# Reshaping a helical minibinder against a Photobacterium RHS repeat protein

Our target was an RHS repeat domain-containing protein from Photobacterium, possibly just one domain of it: MTHQYSYTPFGEIAQWDNAGIPVSYAYDANGQIQNMTTPQGSYSFNWNANGILTRQQTPDGLVLTNQYDALNRLTSRRYNQGAFSKDWQYAYSLSGLLEGITQDGVNQTFAYDASQPASQPASQRLA

The starting minibinder had 89 residues: MSREEILQEVMERLIEIFEENIDKLSPEELLEKLVEVWDEFTEELIRRASEGDDPSPRRAMAQDQIEIFVFIHILIRRLEERIEEEEEE

Here is the predicted structure of the unmutated complex.
Amino acid sequence: MTHQYSYTPFGEIAQWDNAGIPVSYAYDANGQIQNMTTPQGSYSFNWNANGILTRQQTPDGLVLTNQYDALNRLTSRRYNQGAFSKDWQYAYSLSGLLEGITQDGVNQTFAYDASQPASQPASQRLA
Amino acid sequence: MSREEILQEVMERLIEIFEENIDKLSPEELLEKLVEVWDEFTEELIRRASEGDDPSPRRAMAQDQIEIFVFIHILIRRLEERIEEEEEE
Repeated sequence: MTHQYSYTPFGEIAQWDNAGIPVSYAYDANGQIQNMTTPQGSYSFNWNANGILTRQQTPDGLVLTNQYDALNRLTSRRYNQGAFSKDWQYAYSLSGLLEGITQDGVNQTFAYDASQPASQPASQRLA
Repeated sequence: MSREEILQEVMERLIEIFEENIDKLSPEELLEKLVEVWDEFTEELIRRASEGDDPSPRRAMAQDQIEIFVFIHILIRRLEERIEEEEEE
């Protein structure tokens, strides 16, 4: 399978080669994406008062919801479609480091030592 | 590394996982693996959004979340279509 991409001036994928899918965007009054229309149908998006994405919905009824704390950090992500559901919870240290992810009740914690992992992996692709 | 370069690398990694697992996993199982890639970037996106008073990183982060979500959904639809085609034979 061969994959190629082009990007709009705004950094969105304009075309994906395995389908050549035409994509158009509608924006709310604040310039935030409200709808994205593909041949599969329309995806819709909701935003909170701070301009942060809270809900995404596919044309076939898959719903992603995001929750944020008072510091605008992602604390919950949930996917729902019919009876299918997946849930992620995110916990942060007082210093702002991600300390834990809980996926469907299974918790994974991250520990940081005194040296702090300057190159540590959650962002390693970016270095 | 620019935002566009980061997003491109995320998309390439999603494709790699898709191609490695298209014959092995159900759409639900593939969704879980693709979301794990998304989780790896969530920490970095949050970190970039919190490092300054500039609202541009928060808007760019939200656009990246949308593009990743839609791309994951497109990959899942591709696998579902492949399964349907194989079942028709």

The site we will look at is a surface of β-strands and loops. Along the target's strands lie aromatic residues such as Y43, W47, Y79, F84 and W88, the leucines L62 and L64, and the positively charged R77 and K86.

Every structure, and every verdict on whether binding rose, fell or held, came from computation rather than measurement. At each step, a script made one or more swaps in the running best. That was initially the starting design, which had no reliably predicted position on the target.

## Step 1: I66F

We began in the binder's third helix, where I66 had no contacts we could trust. If I66F was made, binding was predicted to be poorer. The larger, aromatic side chain left the placement just as uncertain, so no contact could explain the drop. The start remained the running best.

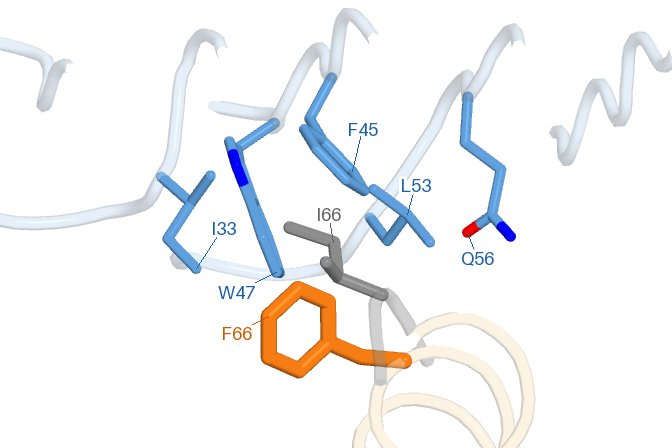
Binder swap I66F near target F45, W47 and L53, with the old side chain gray, the new one orange and target residues blue. Each close-up shows one of several predicted models, with close polar atoms joined by dashes; the text goes by what most predictions agree on, which may be fewer bonds.

## Step 2: F69L

Binder F69, about a turn further along, likewise had no dependable partners. The F69L variant was set against the running best, and its predicted binding was inferior. Leucine kept the hydrophobic character but gave up the ring; without a settled pose, we could not say why that mattered. F69 stayed.

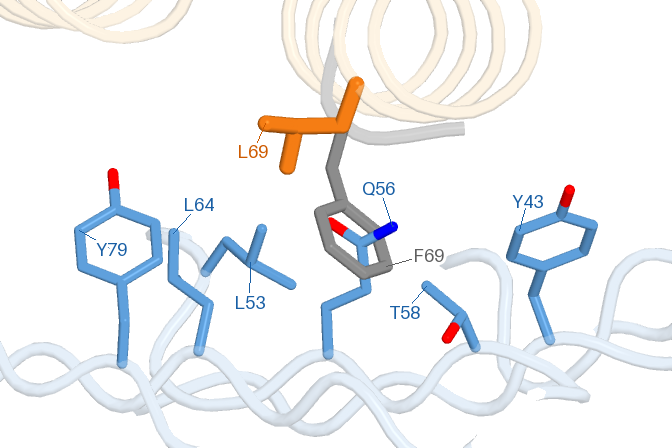
Binder swap F69L near target Q56, T58 and L64.

## Step 3: E32K

In the binder's second helix, E32 had no established contacts either. Introducing the charge reversal E32K brought no real shift in predicted binding. The lysine lay against target F84, apparently to little benefit, and the swap was not kept.

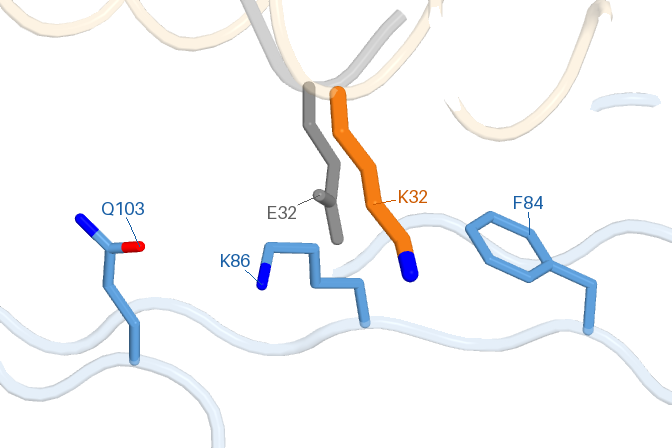
Binder swap E32K near target F84 and K86.

## Step 4: M11I

Next came M11 in the binder's first helix, also without known partners. The computed consequence of M11I for complex formation was little or none. Trading a flexible hydrophobic side chain for a branched one left the pose unresolved, and we stayed with the start.

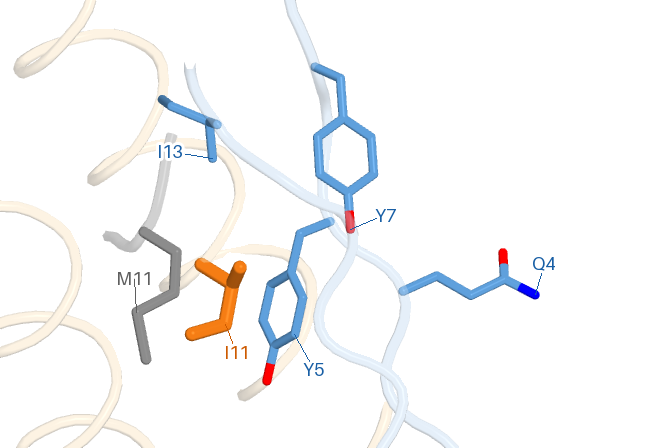
Binder swap M11I near target Y5, Y7 and I13.

## Step 5: F69Y

We returned to binder F69, its contacts still undefined. With F69Y, which added a hydroxyl to the ring, binding was expected to be poorer. Again there was no trustworthy pose to offer a reason, and phenylalanine remained.

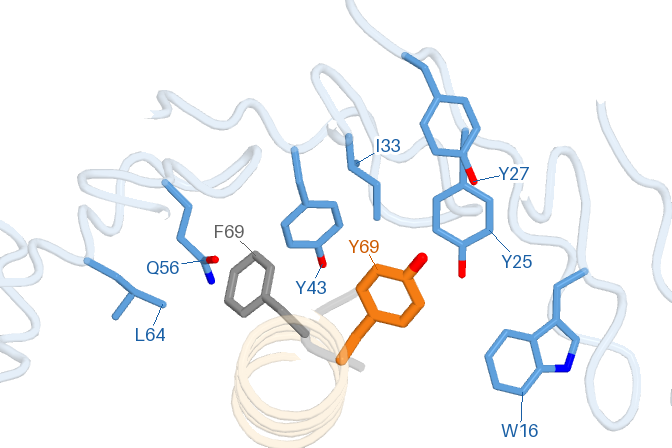
Binder swap F69Y near target Y43, Q56 and L64.

## Step 6: F41Y

Binder F41, in the second helix, had no assignable contacts. Set against the running best, F41Y proved far superior in predicted binding and took its place.

Yet Y41 made no consistent contact with the target. The hydroxyl may have influenced how the binder's helices sat together, but that is only an inference. From here we had a pose to read, with the second and third helices facing the target.

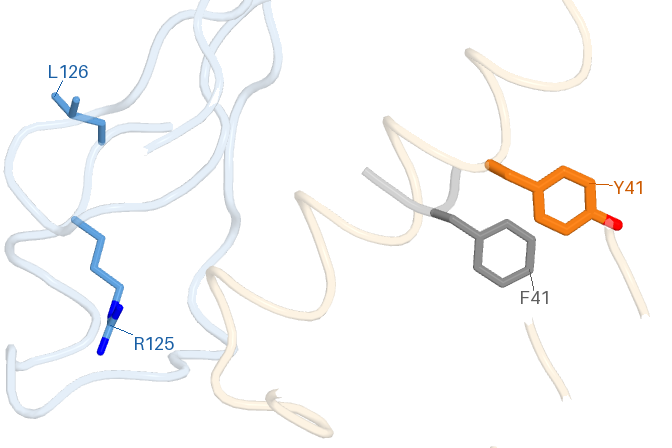
Binder swap F41Y with target R125 and L126.

## Step 7: F71D

Binder F71, in the third helix, only grazed target W16. Introducing F71D produced a steep decline in predicted binding. The aspartate still grazed W16, but the binder moved. So light a contact hardly explained the loss; perhaps the ring supported the binder's own packing, which a short, charged side chain could not do. We kept F71.

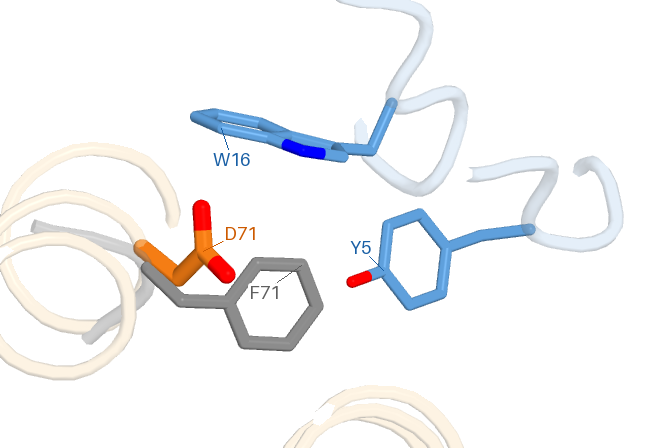
Binder swap F71D near target Y5 and W16.

## Step 8: E28K/E32K

In the second helix, binder E28 rested on target F84, while binder E32 packed against target K86 and formed a salt bridge with it. For E28K/E32K, the computed consequence was a large loss, and the pair was dropped.

Neither lysine held a steady contact. The pose shifted, and binder L31, E36 and W38 lost their packing on target F84, W88 and R77, respectively. Repulsion from K86 was a plausible cause, though the swaps could not be separated: E32K alone had been neutral, but in a design with no settled pose to lose.

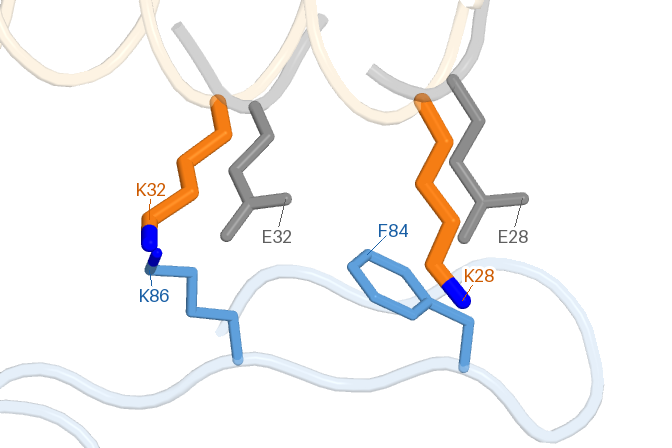
Binder swaps E28K/E32K near target F84 and K86.

## Step 9: T42D/F69Y

Binder T42 leaned on target R77, and binder F69 nestled among target Q56, Q57, T58, L62 and L64. If T42D/F69Y was made, binding was likely to be far poorer. The complex no longer had a reliable pose, even though aspartate might have paired with the arginine. F69Y had already hurt on its own, making it a suspect, but T42D could have contributed. Neither was kept.

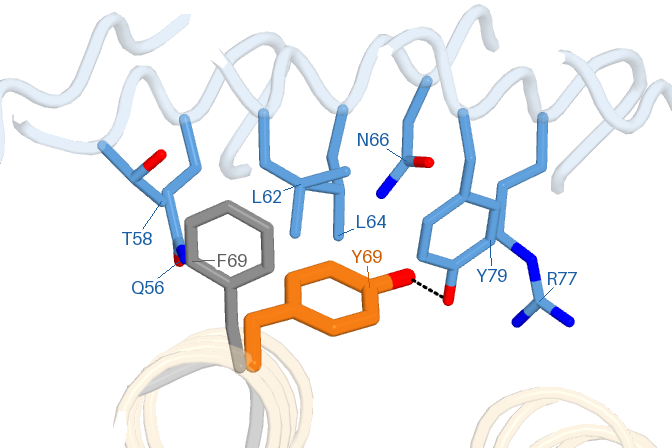
Binder swap F69Y near target Q56, T58, L62 and L64.

## Step 10: E51N/R77N

Binder E51, in the second helix, brushed target L97 and P117; the binder's own R77, in the third, brushed target D60. Against the running best, E51N/R77N was essentially indistinguishable in predicted binding.

N51 had no lasting contact, and N77 lightly touched target Q40 and D60. Elsewhere, binder R47 gained packing on target L98 and a hydrogen bond to target Y112, and binder S50 bonded to the backbone of target G96. Those additions brought no net benefit, and the running best stood.

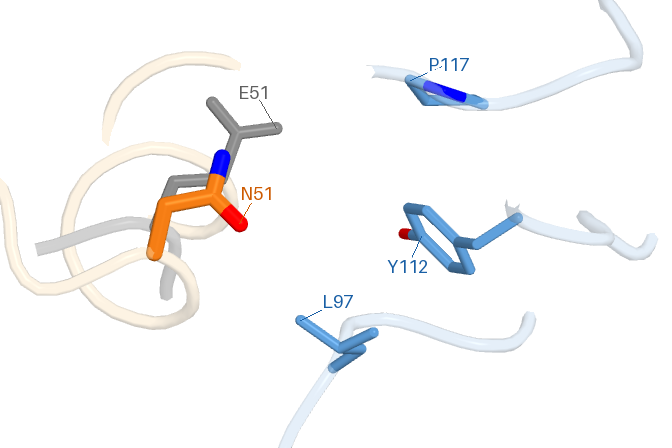
Binder swap E51N near target L97, Y112 and P117.

## Step 11: R58H/F69Q

In the third helix, binder R58 just reached target N72, while binder F69 occupied its patch around target T58, L62 and L64. Introducing R58H/F69Q gave a sharp decline in predicted binding, so both were discarded.

H58 packed on target N72, R73 and L74, hydrogen-bonding to the L74 backbone. Q69 touched target Q56, L64 and Y79, with a hydrogen bond to Y79, and binder T42 gained one to target R77. But the pose shifted, and binder E28, E32 and E36 came away from their partners. New hydrogen bonds apparently could not repay the lost packing, though neither swap alone could be blamed.

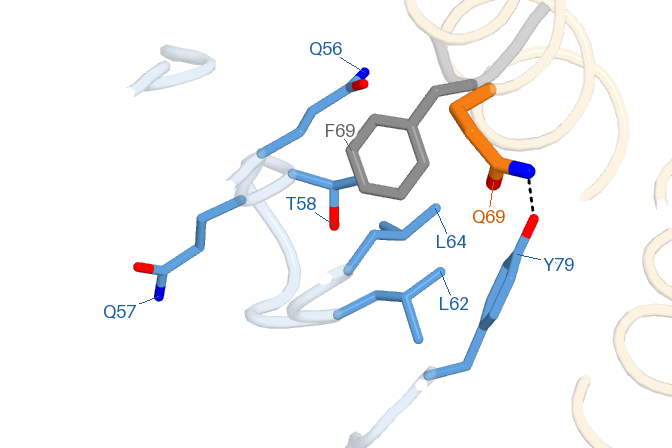
Binder swap F69Q near target Q56, L64 and Y79.

## Step 12: I74V

Binder I74, in the third helix, packed against target W16. Shortening it with I74V made no appreciable difference to computed binding. Valine left W16 and merely skimmed target Y43, suggesting that the W16 contact was dispensable. We retained I74.

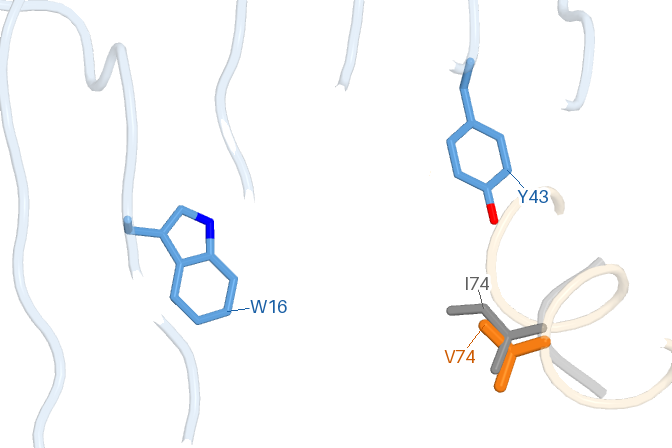
Binder swap I74V near target W16 and Y43.

## Step 13: F18I/D39I

Binder F18, in the first helix, had no regular target contact. Binder D39, in the second, formed a salt bridge with target R77, hydrogen-bonded to target W88 and Y90, and packed on W88. With F18I/D39I, binding was expected to be much poorer.

No dependable pose survived. Isoleucine could supply neither the charge nor the hydrogen bonds of D39, the likeliest explanation, although F18I might also have disturbed the fold. Both were rejected.

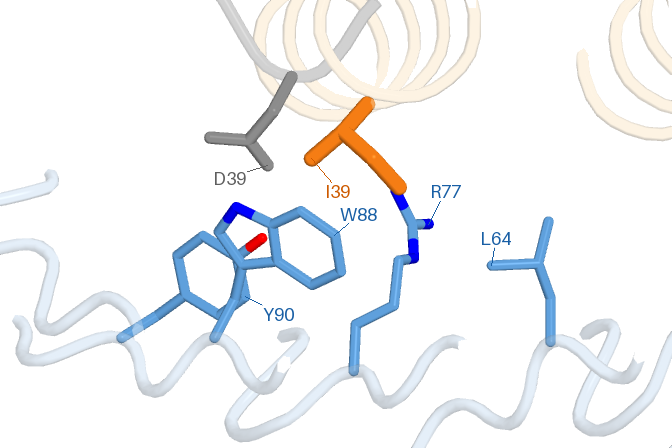
Binder swap D39I near target R77, W88 and Y90.

## Step 14: E67K

Binder E67, in the third helix, had no persistent partner on the target. Compared with the running best, E67K was far inferior in predicted binding. Lysine found no partner either, but the binder shifted, pulling its E36 off target W88 and its I46 off target L98. The charge reversal may have acted at a distance; direct contacts did not explain it. E67 stayed.

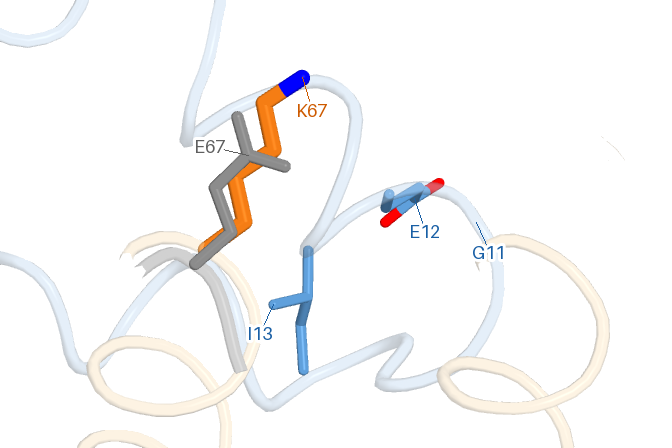
Binder swap E67K near target G11, E12 and I13.

## Step 15: W38F

Binder W38, in the second helix, pressed against target L64, R77 and Y79. Introducing W38F brought an improvement in predicted binding, and this became the running best. Phenylalanine kept L64 and R77 while giving up Y79. The smaller ring may simply have fitted more comfortably between helix and sheet.

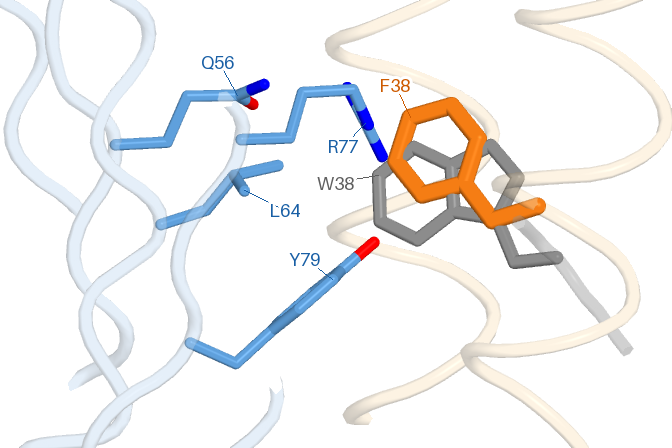
Binder swap W38F near target L64, R77 and Y79.

## Step 16: E67D

In this design, binder E67 lightly touched target P9. The computed consequence of E67D was no real difference, and it was not adopted. Aspartate lost that faint contact but kept the negative charge. Taken with E67K, this suggested that charge mattered more here than reach.

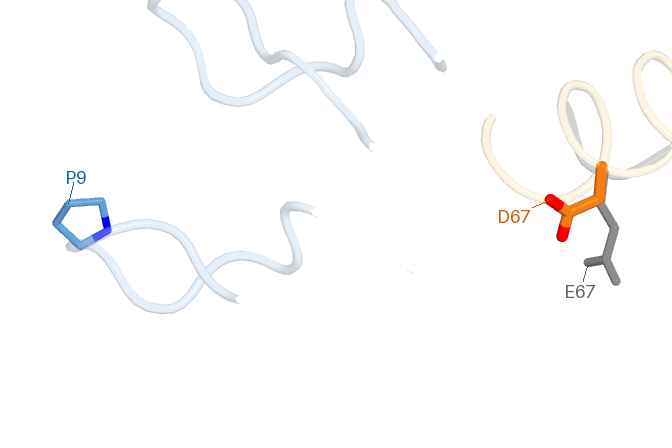
Binder swap E67D near target P9.

## Step 17: T42I/S50Q

Along the second helix, binder T42 rested on target R77 and binder S50 on target L97. If T42I/S50Q was made, binding was predicted to be better, and the pair joined the running best.

I42 still packed on R77. The longer Q50 reached both L97 and L98 in a target loop and hydrogen-bonded to the L98 backbone, while binder I46 lost its contact with target Y92. That extra hold on the loop was a plausible benefit, but neither swap was tested alone.

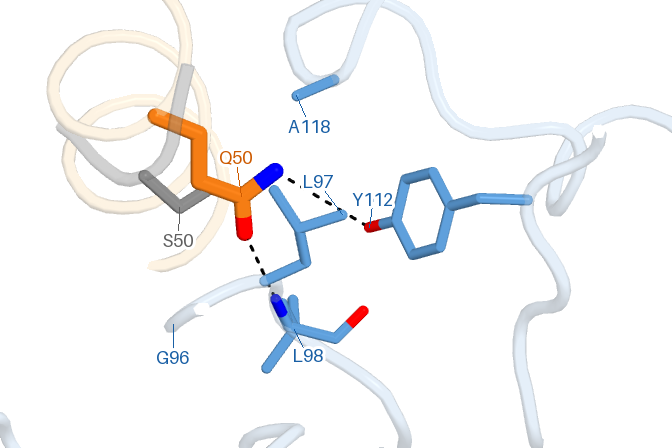
Binder swap S50Q near target G96, L97 and L98.

## Step 18: I42Q

Binder I42 now lay against target R77. Set against the running best, I42Q showed comparable predicted binding. Glutamine packed on target L74 as well as R77, while binder F38 reached target Y79 and binder I74 met target W16. Evidently this position did not require a hydrophobic side chain. I42 was retained.

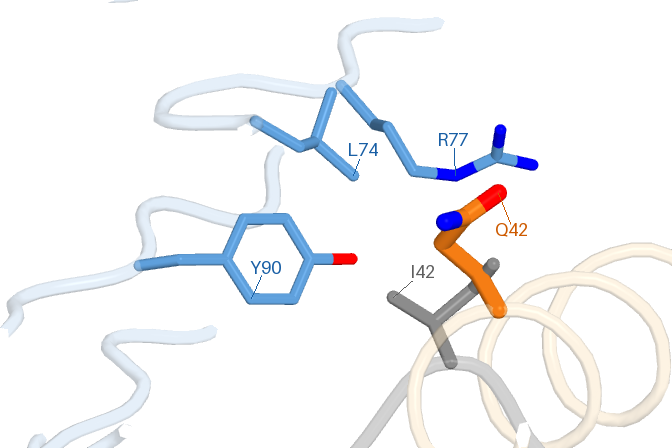
Binder swap I42Q near target L74, R77 and Y90.

## Step 19: E28N

Binder E28 sat against target F84. Introducing E28N gave no notable shift in predicted binding. Asparagine preserved the contact, suggesting that it did not depend on a negative charge. The running best was unchanged.

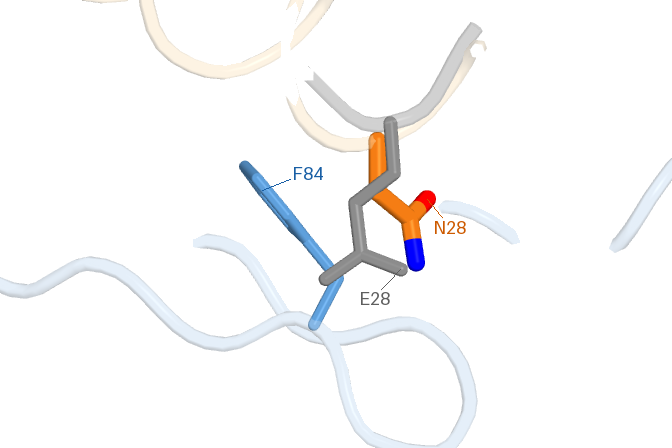
Binder swap E28N near target F84.

## The resulting design

The overall best carried W38F/F41Y/T42I/S50Q, with a confidently modelled interface and far better predicted binding than the start: MSREEILQEVMERLIEIFEENIDKLSPEELLEKLVEVFDEYIEELIRRAQEGDDPSPRRAMAQDQIEIFVFIHILIRRLEERIEEEEEE

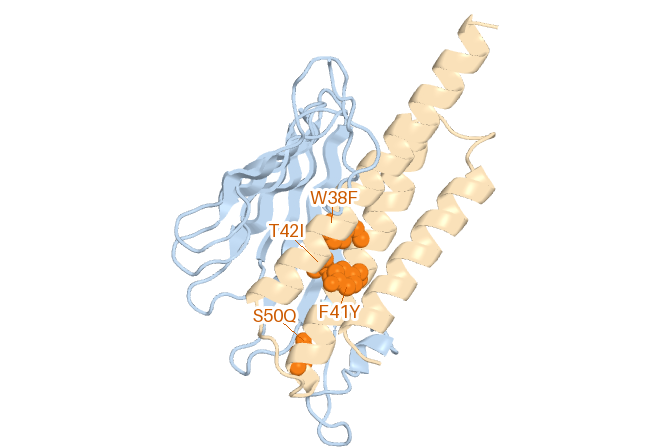
The whole final complex, with the target pale blue, the binder pale orange and side chains that differ from the start as orange spheres.

## What this target wants

The predictions favored a binder whose second and third helices lay across the target's strands. On the second helix, they favored acidic side chains opposite the target's positive charges: E32 against K86, and D39 against R77, with hydrogen bonds to target W88 and Y90. Hydrophobic binder residues filled in around them, with L31 on target L62 and F84, V35 on Y79, and I46 on Y90 and L98, though these were never varied.

Phenylalanine was preferred to tryptophan at binder position 38, over target L64, and tyrosine to phenylalanine at 41, despite no steady contact. Position 42 accepted isoleucine or glutamine, alongside Q50 reaching the target's L97–L98 loop.

On the third helix, the predictions favored F69 on the patch around target T58, L62 and L64; every design replacing it fared worse. Binder I66 covered target F45 and W47, binder F71 met target F10, and binder H73 hydrogen-bonded to target Y43 and D60. Position 67 accepted either acidic residue, while 28, 51, 74 and 77 tolerated the modest swaps tried.

The predictions argued against lysine at binder position 67 or at 28 and 32 together, aspartate at 71, phenylalanine at 66 (tried only in the starting design) and, less certainly, removing D39. Above all, they favored preserving the pose over collecting extra contacts.